# Antibody replacements against a bacterial DUF1214 domain

The antibody Fv in this run covered two neighbouring features of a bacterial DUF1214 domain-containing protein: its N-terminal strand and a short, partly acidic helix near the C-terminus, with the adjoining loops.

Target: MLFINVTPEHNDGTTPHRLRVADVPVDGFWSISVYNAEGYFEANPHGGYSLNNLTPQPEPDAAVQIVFGASSSQPNWRHIAPGWNDTVRLYLPRAEVLEGLWRFPPATPVES

Starting Fv: VH: EVQLQESGPSLVKPSQTLSLTCSVTGDSITSVAWSWIRKFPGNKLEYMGYIYNSGSTQYHPSLKSRISITRDTSKNQYYLQLNSVTTEDTATYYCASAAGRVWGAGTTVTVSS VL: DIVLTQSPATLSVTPGDSVSLSCRASQSIGNYLHWYQQKSHESPRLLIKYASESMSGIPSRFSGSGSGTDFTLSINSVETEDFGMYFCQQVRSYPYTFGGGTKLEIK

Structure prediction before any mutation:
């Protein structure tokens, strides 16, 4: 398992972010978890801490959009707090990840 | 231009730990994944494992109980530690980028009493 | 583990000959195959990545082909500098594995 931690530049906890990922080059699965500034899940009524995209066989999947902050009713919503960061975990990554030819896309700010 | 150079002992006694250093110049060791590969007498190559730019590692299943790959980003070096060596670990050891684009010159290690 | 079988083990040729080196995988690896050259007293040199993509600076006389289980490295008009060992490597699934090598030598 490989992991990548990213701390967004505008991680104030009130600026929504978004990412879109497709065709993740893993033979296993991937996950993304969102942590507060201290490295823990930030408790809230709706959860929204981690997301997995399980694919039982290696084939192209439909793109996954992940929303950070804003309304918890949005699909694939992740809770954010001031100082938040995310960790992507890649299970059984393929060679192009090791070469740096493919990178998991970072979350980018969305104008609110 | 990226260059890799292995360093460490050329002779290790059985049951001891083999420790090698790879010094990387011309690129940061946090930019890609870095590997250790060995070539046995008889020209058989084995991909021992790698360390990813995040610090995550992957090891050959037959070695995972006794191998460790670590790094020091401040020195731009990464390391191989192979515990409990036997004469079957006699080989030329190479450090290389994980995809094999750049290789060190190799260092021959003999495991013998 | 995915086993790669290279053939022939030794190939004796005269400079100017054209040759093909075979690598066969024990299961499908798509195009996740690399070819290396290793001359005496040198480290391996990556020639071809992903079955057919030539690395920068590799002479055009080298080419790779194949997918799935059967792969070929072709050398058109062998030059004296080409003699040495050639290895294939699969990078489809861990542990990554190498073939046993083909020695290209002067006849």
């Amino acid at each position: 398992m490989l992991f990548i931690n990213v701390t967004p530049e505008h991680n104030d906890g009130t600026t929504p972010h978004r990412l879109r990922v497709a065709d993740v080059p893993v033979d296993g699965f991937w996950s993304i978890s969102v942590y507060n500034a201290e490295g823990y899940f930030e408790a809230n009524p709706h959860g929204g801490y981690s997301l997995n995209n399980l694919t039982p066989q290696p084939e192209p999947d439909a793109a996954v959009q992940i929303v950070f902050g804003a309304s918890s009713s949005q699909p694939n919503w992740r809770h954010i707090a001031p100082g938040w960061n995310d960790t992507v975990r890649l299970y059984l990554p393929r060679a192009e990840v090791l070469e740096g030819l493919w990178r998991f896309p970072p979350a980018t700010p969305v104008e609110s | 231009e990226v260059q890799l150079q292995e360093s460490g002992p050329s002779l290790v006694k059985p049951s001891q730990t083999l420790s090698l250093t790879c010094s990387v110049t011309g690129d940061s060791i946090t930019s890609v994944a870095w590997s250790w590969i060995r070539k046995f007498p008889g020209n058989k190559l084995e991909y021992m494992g790698y360390i990813y730019n995040s610090g995550s590692t992957q090891y050959h299943p037959s070695l995972k109980s006794r191998i460790s790959i670590t790094r020091d980003t401040s020195k731009n070096q990464y390391y191989l530690q192979l515990n409990s060596v036997t004469t079957e670990d006699t080989a030329t050891y190479y450090c290389a980028s994980a995809a094999g684009r750049v290789w060190g010159a190799g260092t021959t290690v003999t495991v013998s009493s | 583990d995915i086993v790669l079988t290279q053939s022939p083990a030794t190939l004796s040729v005269t400079p100017g000959d054209s040759v093909s080196l075979s690598c066969r995988a024990s299961q499908s690896i798509g195009n996740y195959l690399h070819w290396y050259q290793q001359k005496s007293h040198e480290s391996p040199r990556l020639l071809i990545k992903y079955a057919s993509e030539s690395m920068s600076g590799i002479p055009s006389r080298f080419s790779g082909s194949g997918s799935g289980t059967d792969f070929t490295l072709s050398i058109n008009s062998v030059e004296t500098e080409d003699f040495g060992m050639y290895f294939c490597q699969q990078v489809r699934s861990y542990p990554y594995t190498f073939g046993g090598g083909t020695k290209l030598e002067i006849k």

All structures and binding changes here were computed, and none was measured. Antibody residues carry HC or LC for the heavy or light chain, unprefixed residues belong to the target, and numbering runs sequentially along each chain. Each mutant was built from and compared with the working design, meaning the best one up to that point.

## HC S56N and LC Y96F

Against the starting Fv, this mutant was predicted to bind far worse. HC S56 had hydrogen-bonded to the F3 backbone, and LC Y96 had rested on L98. The mutant could not be placed reliably, so the cause stayed unclear.

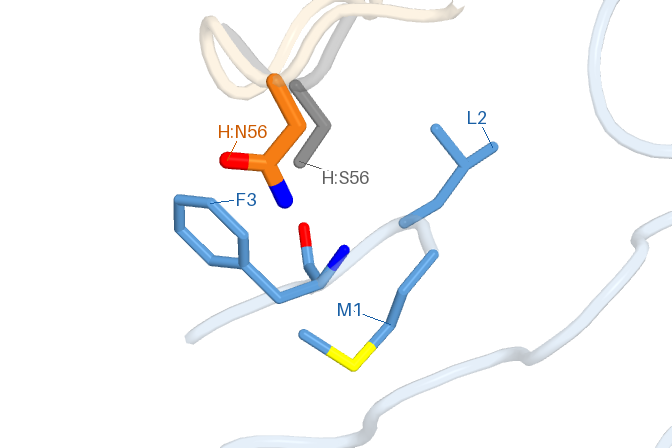
HC S56N overlaid on the earlier pose near M1, L2 and F3, with the old side chain gray, the new one orange and the target blue. Dashes in these pictures mark polar contacts in a single prediction; the description keeps to bonds found in a majority of the models.

## LC Y50F and LC R92K

This mutant was predicted to bind better and became the working design. LC Y50 had only grazed the helix, whereas phenylalanine settled against A95, E96, E99 and L101, perhaps because it had no hydroxyl to accommodate. LC K92 gave up arginine's salt bridge to D27, but also its proximity to the positive R94. The pose shifted too: HC Y52 reached M1 and P93, and HC N53 took over an F3 backbone hydrogen bond from HC S54.

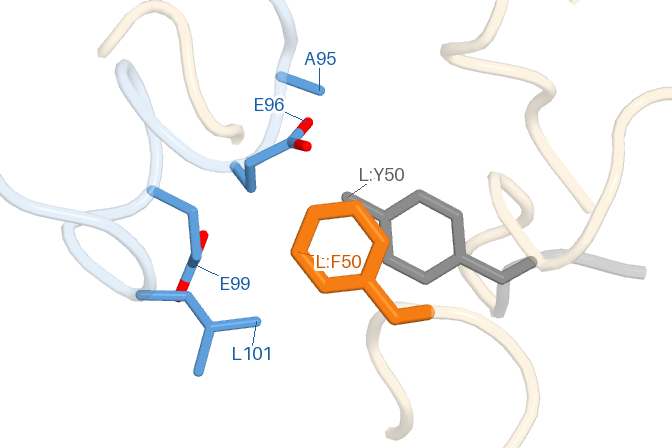
LC Y50F beside A95, E96, E99 and L101.

## HC N53R and LC F50W

Following these replacements, the Fv was expected to bind far less tightly. Both put larger side chains into existing contacts, HC 53 at F3 and LC 50 on the helix. Crowding was plausible, but no dependable pose emerged to show it.

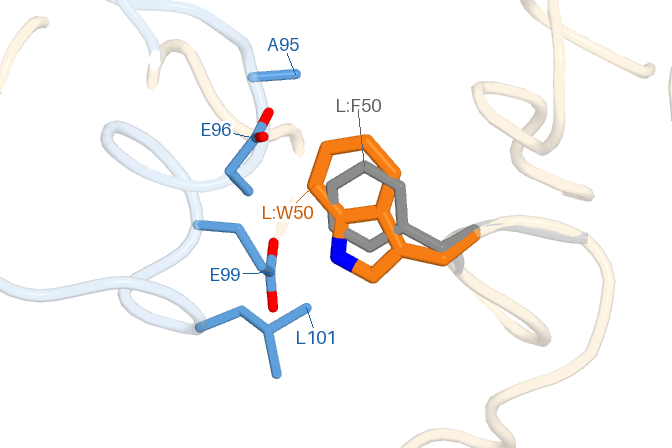
LC F50W overlaid on the earlier pose near A95, E96, E99 and L101.

## HC Y52F, HC N53T and HC S56A

For this mutant, predicted binding was far lower. HC Y52 had covered M1, L2 and P93, while HC N53 and HC S56 had hydrogen-bonded to the F3 and M1 backbone. Changing both polar side chains may have loosened that grip, although the new pose was too uncertain to tell.

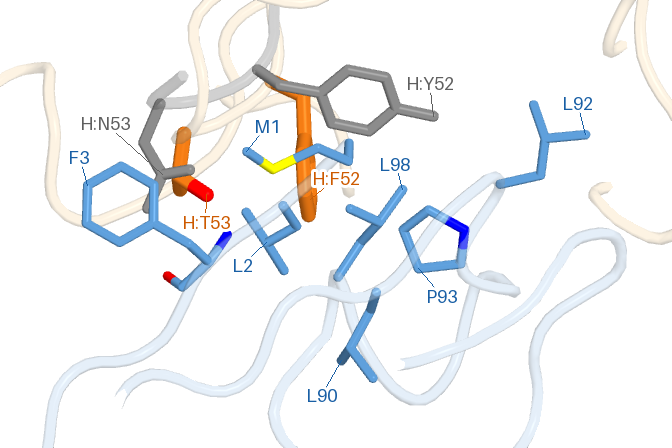
HC Y52F and HC N53T overlaid on the earlier pose near M1, L2, F3, P93 and L98.

## HC V32I and LC K92R

Compared with the working design, this pair came out better in the prediction, and both replacements were kept. HC V32 had only brushed L2, while the longer isoleucine lay against E99. The backbone at HC G100 and HC R101 also gained hydrogen bonds to E99. LC R92 restored the D27 salt bridge despite the nearby R94, so the earlier improvement may have owed little to lysine.

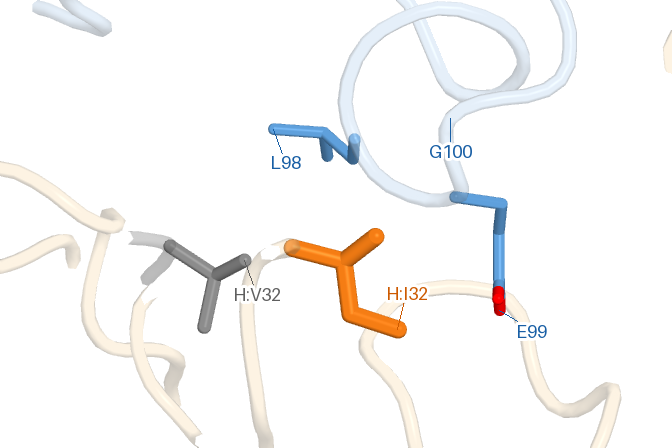
HC V32I beside L98, E99 and G100.

## HC Y52M, HC S54D and HC A99V

This mutant was predicted to bind better, and all three replacements entered the working design. Flexible HC M52 kept tyrosine's contacts with M1, P93 and L98 but released L2. HC D54 held M1 and F3 as serine had, and HC V99 held A95 and E99 as alanine had. LC Y32 gained A95, while HC G100 lost its bond to E99. A snugger nonpolar fit was possible, but such similar contacts did not explain the gain.

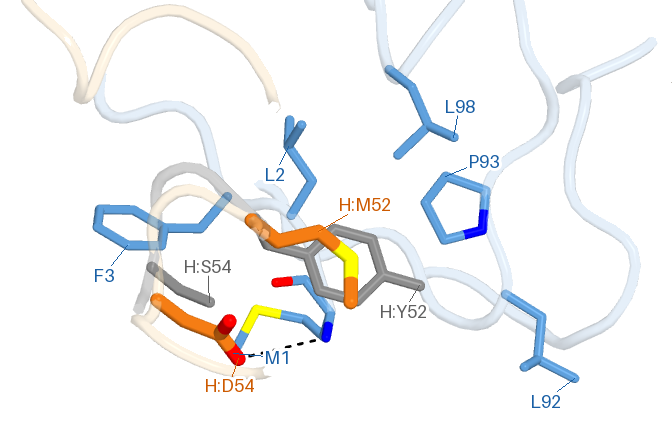
HC Y52M and HC S54D near M1, L2, F3, P93 and L98.

## HC Y50K, HC S97D and HC R101Y

With these replacements, the Fv was expected to bind far less tightly. HC Y50 had packed against L98, HC S97 had hydrogen-bonded to E99, and HC R101 had formed a salt bridge with it. There was no trustworthy pose, but adding an acid near E99 while removing its positive partner probably hurt.

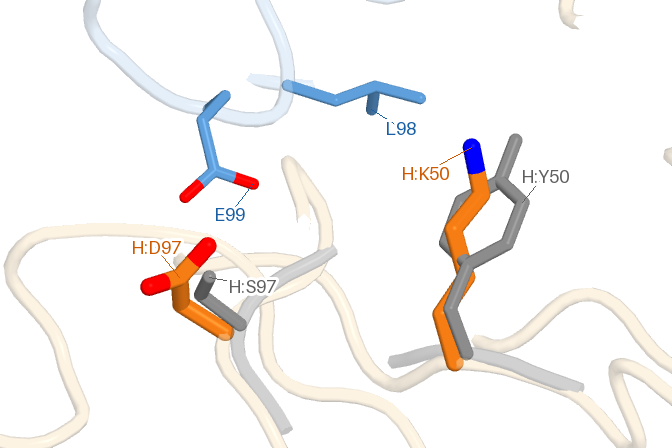
HC Y50K and HC S97D overlaid on the earlier pose near L98 and E99.

## HC M52Y and LC F50Y

For this double return to tyrosine, computed binding was far lower. HC Y52 touched L2 and L98, losing M1 and P93, and HC N53 let go of F3. LC Y50 hydrogen-bonded to E99 and the E96 backbone but left A95 and L101. The new polar bonds apparently did not make up for the lost packing.

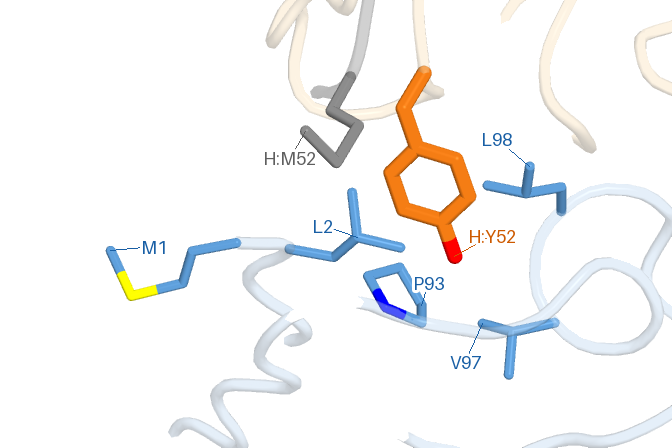
HC M52Y near M1, L2, P93 and L98.

## HC S97V, HC R101T and LC F50W

This mutant fell far below the working design in predicted binding. HC V97 could not replace serine's hydrogen bond to E99, and the short, neutral HC T101 lost the salt bridge. LC W50 kept E96 and L101 but missed A95. Stripping E99 of these partners was a likely cause, though contacts along the strand shifted too.

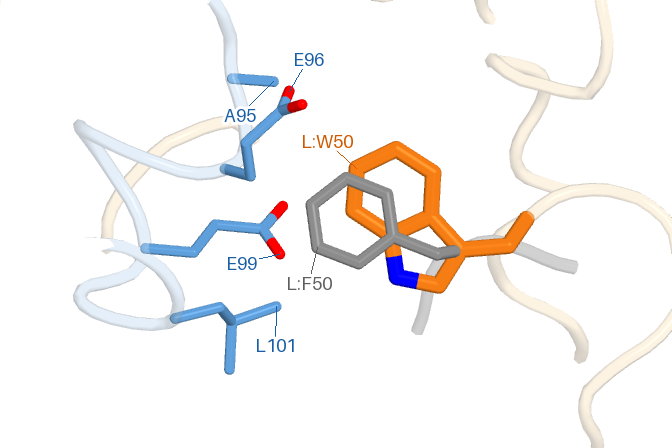
LC F50W beside A95, E96, E99 and L101.

## HC A98V, HC V99T and LC F50M

This mutant was modelled as binding far worse. HC V98 kept alanine's contacts, and HC T99 even added a hydrogen bond to E99. However, LC M50 hardly reached the helix, LC Y32 lost A95, and LC Y96 lost L98. The light chain seemed to have lifted away, perhaps for want of the flat ring at LC 50.

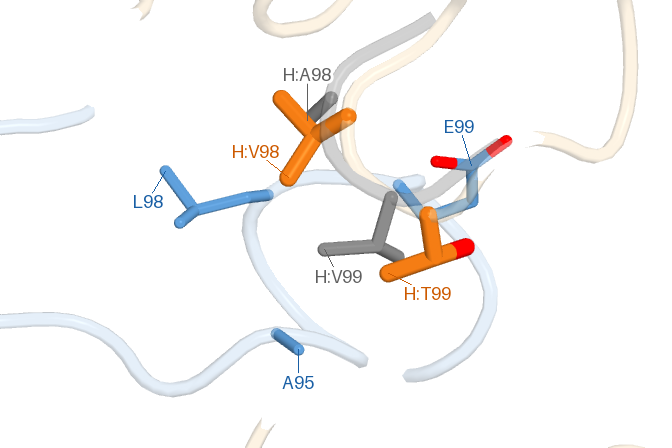
HC V99T and HC A98V beside A95, L98 and E99.

## HC I32Y and HC M52Y

Following these replacements, the Fv was expected to bind less tightly. HC Y32 added G100 to its E99 contact, and HC Y52 added L2 to methionine's contacts. Meanwhile HC R101 stopped packing against E99, and LC Y32 lost A95. The larger rings may have gained contacts at their neighbours' expense.

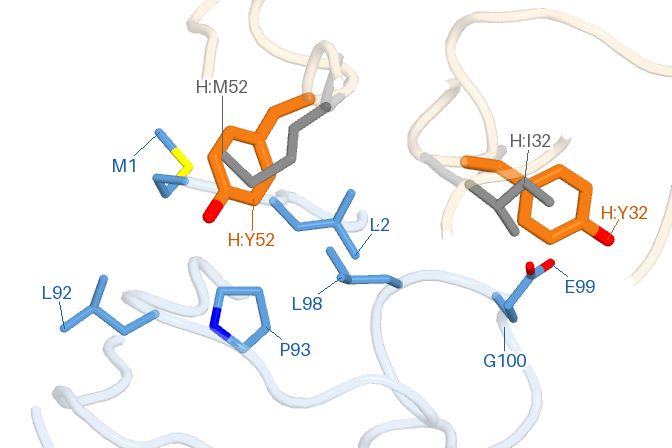
HC M52Y and HC I32Y near M1, L2, P93, L98, E99 and G100.

## HC D54W and HC S56Y

For this pair, predicted binding was lower. Both original side chains had hydrogen-bonded to the M1 backbone, and neither aromatic did. HC W54 still lay against F3, but HC Y56 only skimmed M1. The exposed backbone seemed to suit small polar partners better.

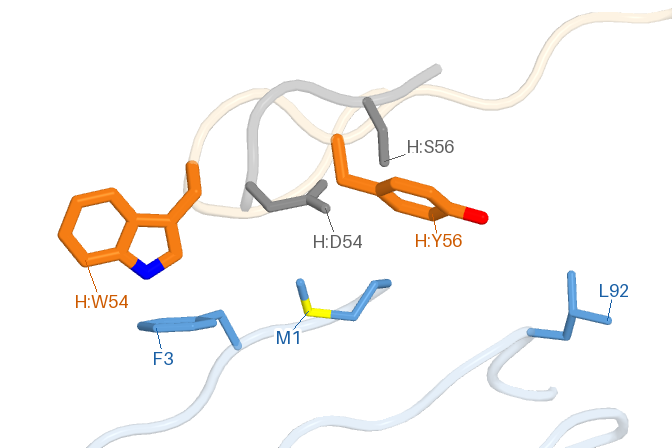
HC D54W and HC S56Y near M1, F3 and L92.

## HC M52Y, HC A98G and LC Y96F

Set against the working design, predicted binding was far worse. HC G98, lacking alanine's methyl, largely lost L98 and E99. HC Y52 missed M1 and P93, and hydrogen bonds to M1 and F3 disappeared. LC F96 still touched L98, so the visible damage lay mainly in the heavy chain.

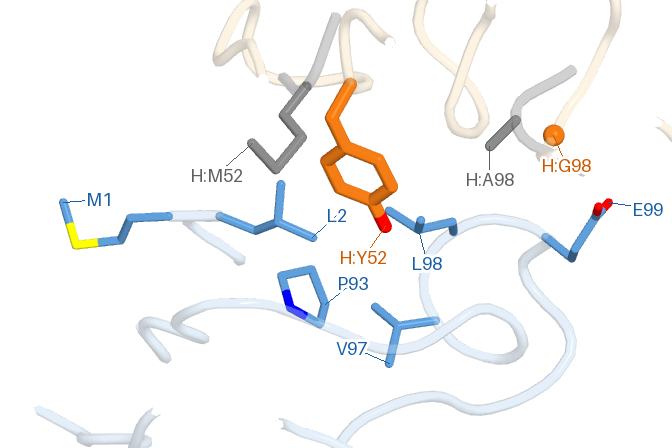
HC M52Y and HC A98G near M1, L2, P93, L98 and E99.

## HC N53G and HC G100S

This mutant was predicted to bind far worse. Glycine removed the packing and backbone hydrogen bond that HC N53 had made with F3, and HC D54 lost M1. HC 100 remained marginal to E99 either way, which pointed toward the lost asparagine without proving it.

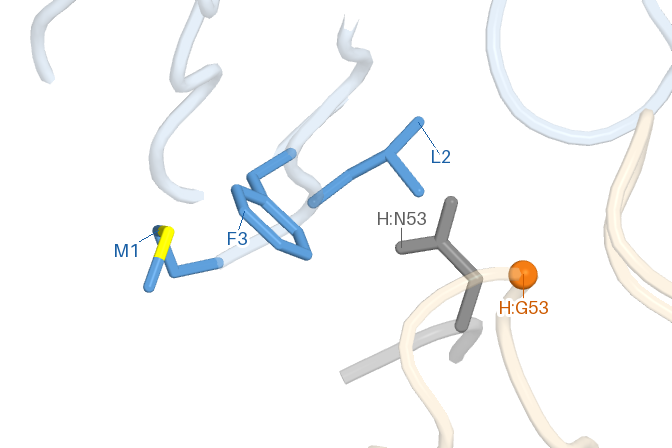
HC N53G beside M1, L2 and F3.

## HC I32R, LC Y32H and LC Y96F

After these replacements, the Fv was expected to bind far less tightly. HC I32 had touched E99, and LC Y96 had touched L98. LC Y32 had spanned R94, A95 and E96 and hydrogen-bonded to E96, a reach that histidine might not match. Without a credible pose, that remained a guess.

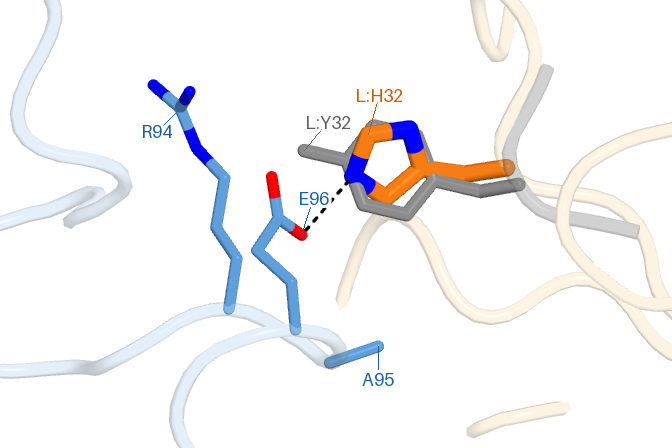
LC Y32H overlaid on the earlier pose near R94, A95 and E96.

## HC R101Y, LC F50Y and LC Y96F

For this mutant, computed binding was far lower. HC Y101 exchanged the E99 salt bridge for a neutral hydrogen bond, and LC Y50 again traded A95 and L101 for polar contacts. LC F96 kept L98. Hydroxyls appeared to be poor substitutes for charge pairing and nonpolar packing here.

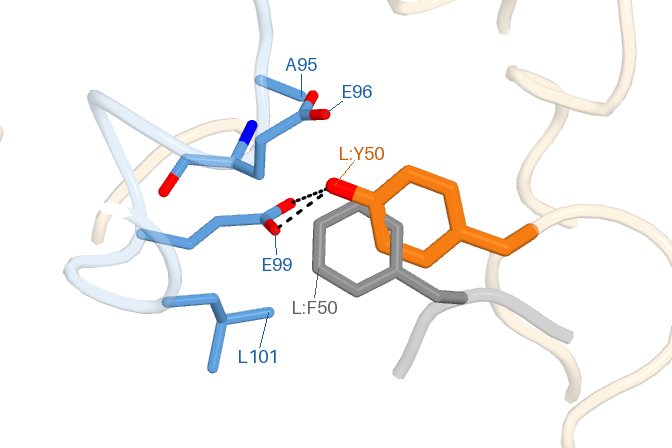
LC F50Y beside A95, E96, E99 and L101.

## HC Y50P, HC S56Q and HC A98P

Relative to the working design, this mutant was predicted to bind worse. HC P50 lost L98, and HC Q56 lost M1. HC P98 kept L98 but lost the backbone hydrogen bond to E99, as expected of a residue with no amide hydrogen. HC A33 also lost its packing and backbone bond with L98.

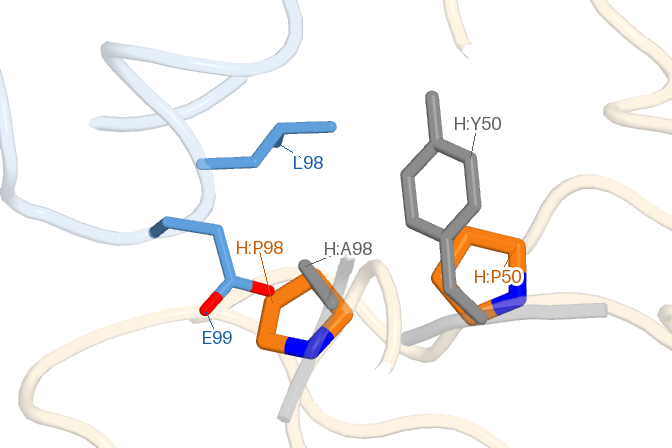
HC A98P and HC Y50P near L98 and E99.

## HC A98L and LC K49Y

This mutant was modelled as binding far worse. Framework residue LC Y49 reached L101, which lysine had scarcely touched. HC L98 kept contact with the target's L98 but lost the backbone bond to E99, and LC Y96 came off L98. Leucine was possibly too bulky for that spot.

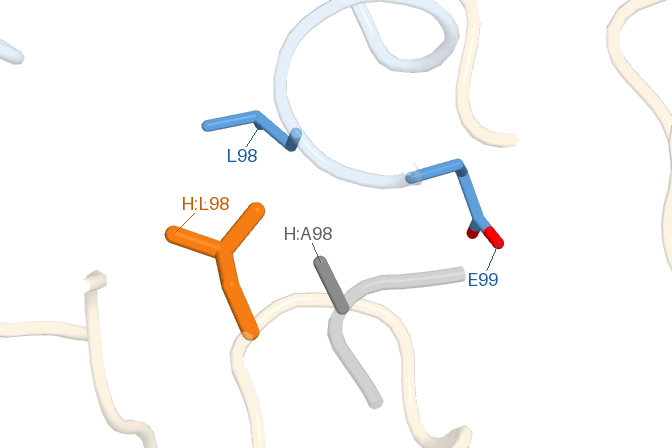
HC A98L beside L98 and E99.

## What the predictions favor on this target

The best design carried HC V32I, HC Y52M, HC S54D, HC A99V and LC Y50F. It was predicted to bind far better than the start, with moderate confidence in the modelled interface.

Final Fv: VH: EVQLQESGPSLVKPSQTLSLTCSVTGDSITSIAWSWIRKFPGNKLEYMGYIMNDGSTQYHPSLKSRISITRDTSKNQYYLQLNSVTTEDTATYYCASAVGRVWGAGTTVTVSS VL: DIVLTQSPATLSVTPGDSVSLSCRASQSIGNYLHWYQQKSHESPRLLIKFASESMSGIPSRFSGSGSGTDFTLSINSVETEDFGMYFCQQVRSYPYTFGGGTKLEIK

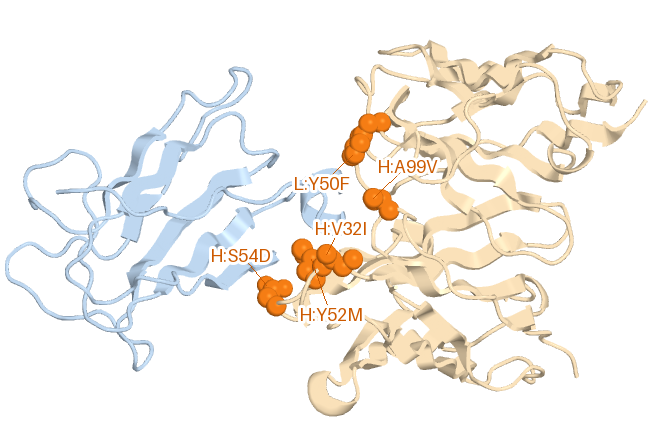
The whole final complex, with the target pale blue, the binder pale orange and side chains that differ from the start as orange spheres.

Replacements always came in groups, so individual preferences remain inferences. On the helix, the predictions favored enclosing L98 with HC A33, HC Y50, HC M52, a small HC A98 and LC Y96. E99 was best served by HC S97, a positive HC R101 and backbone hydrogen bonds, flanked by aliphatic HC I32 and HC V99. Phenylalanine at LC 50 covered A95, E96 and L101, while LC Y32 bonded to E96 and LC R92 paired with D27.

At the N-terminus, the predictions favored small polar residues at HC 53, HC 54 and HC 56 to bond with the M1 and F3 backbone. They argued against bulk in that loop, removing E99's partners, resizing HC A98, or exchanging LC F50 for tyrosine, tryptophan or methionine. Every mutant carrying LC Y96F also fared far worse, for no evident reason. Extra hydrogen bonds did not appear to pay when packing on the helix was lost.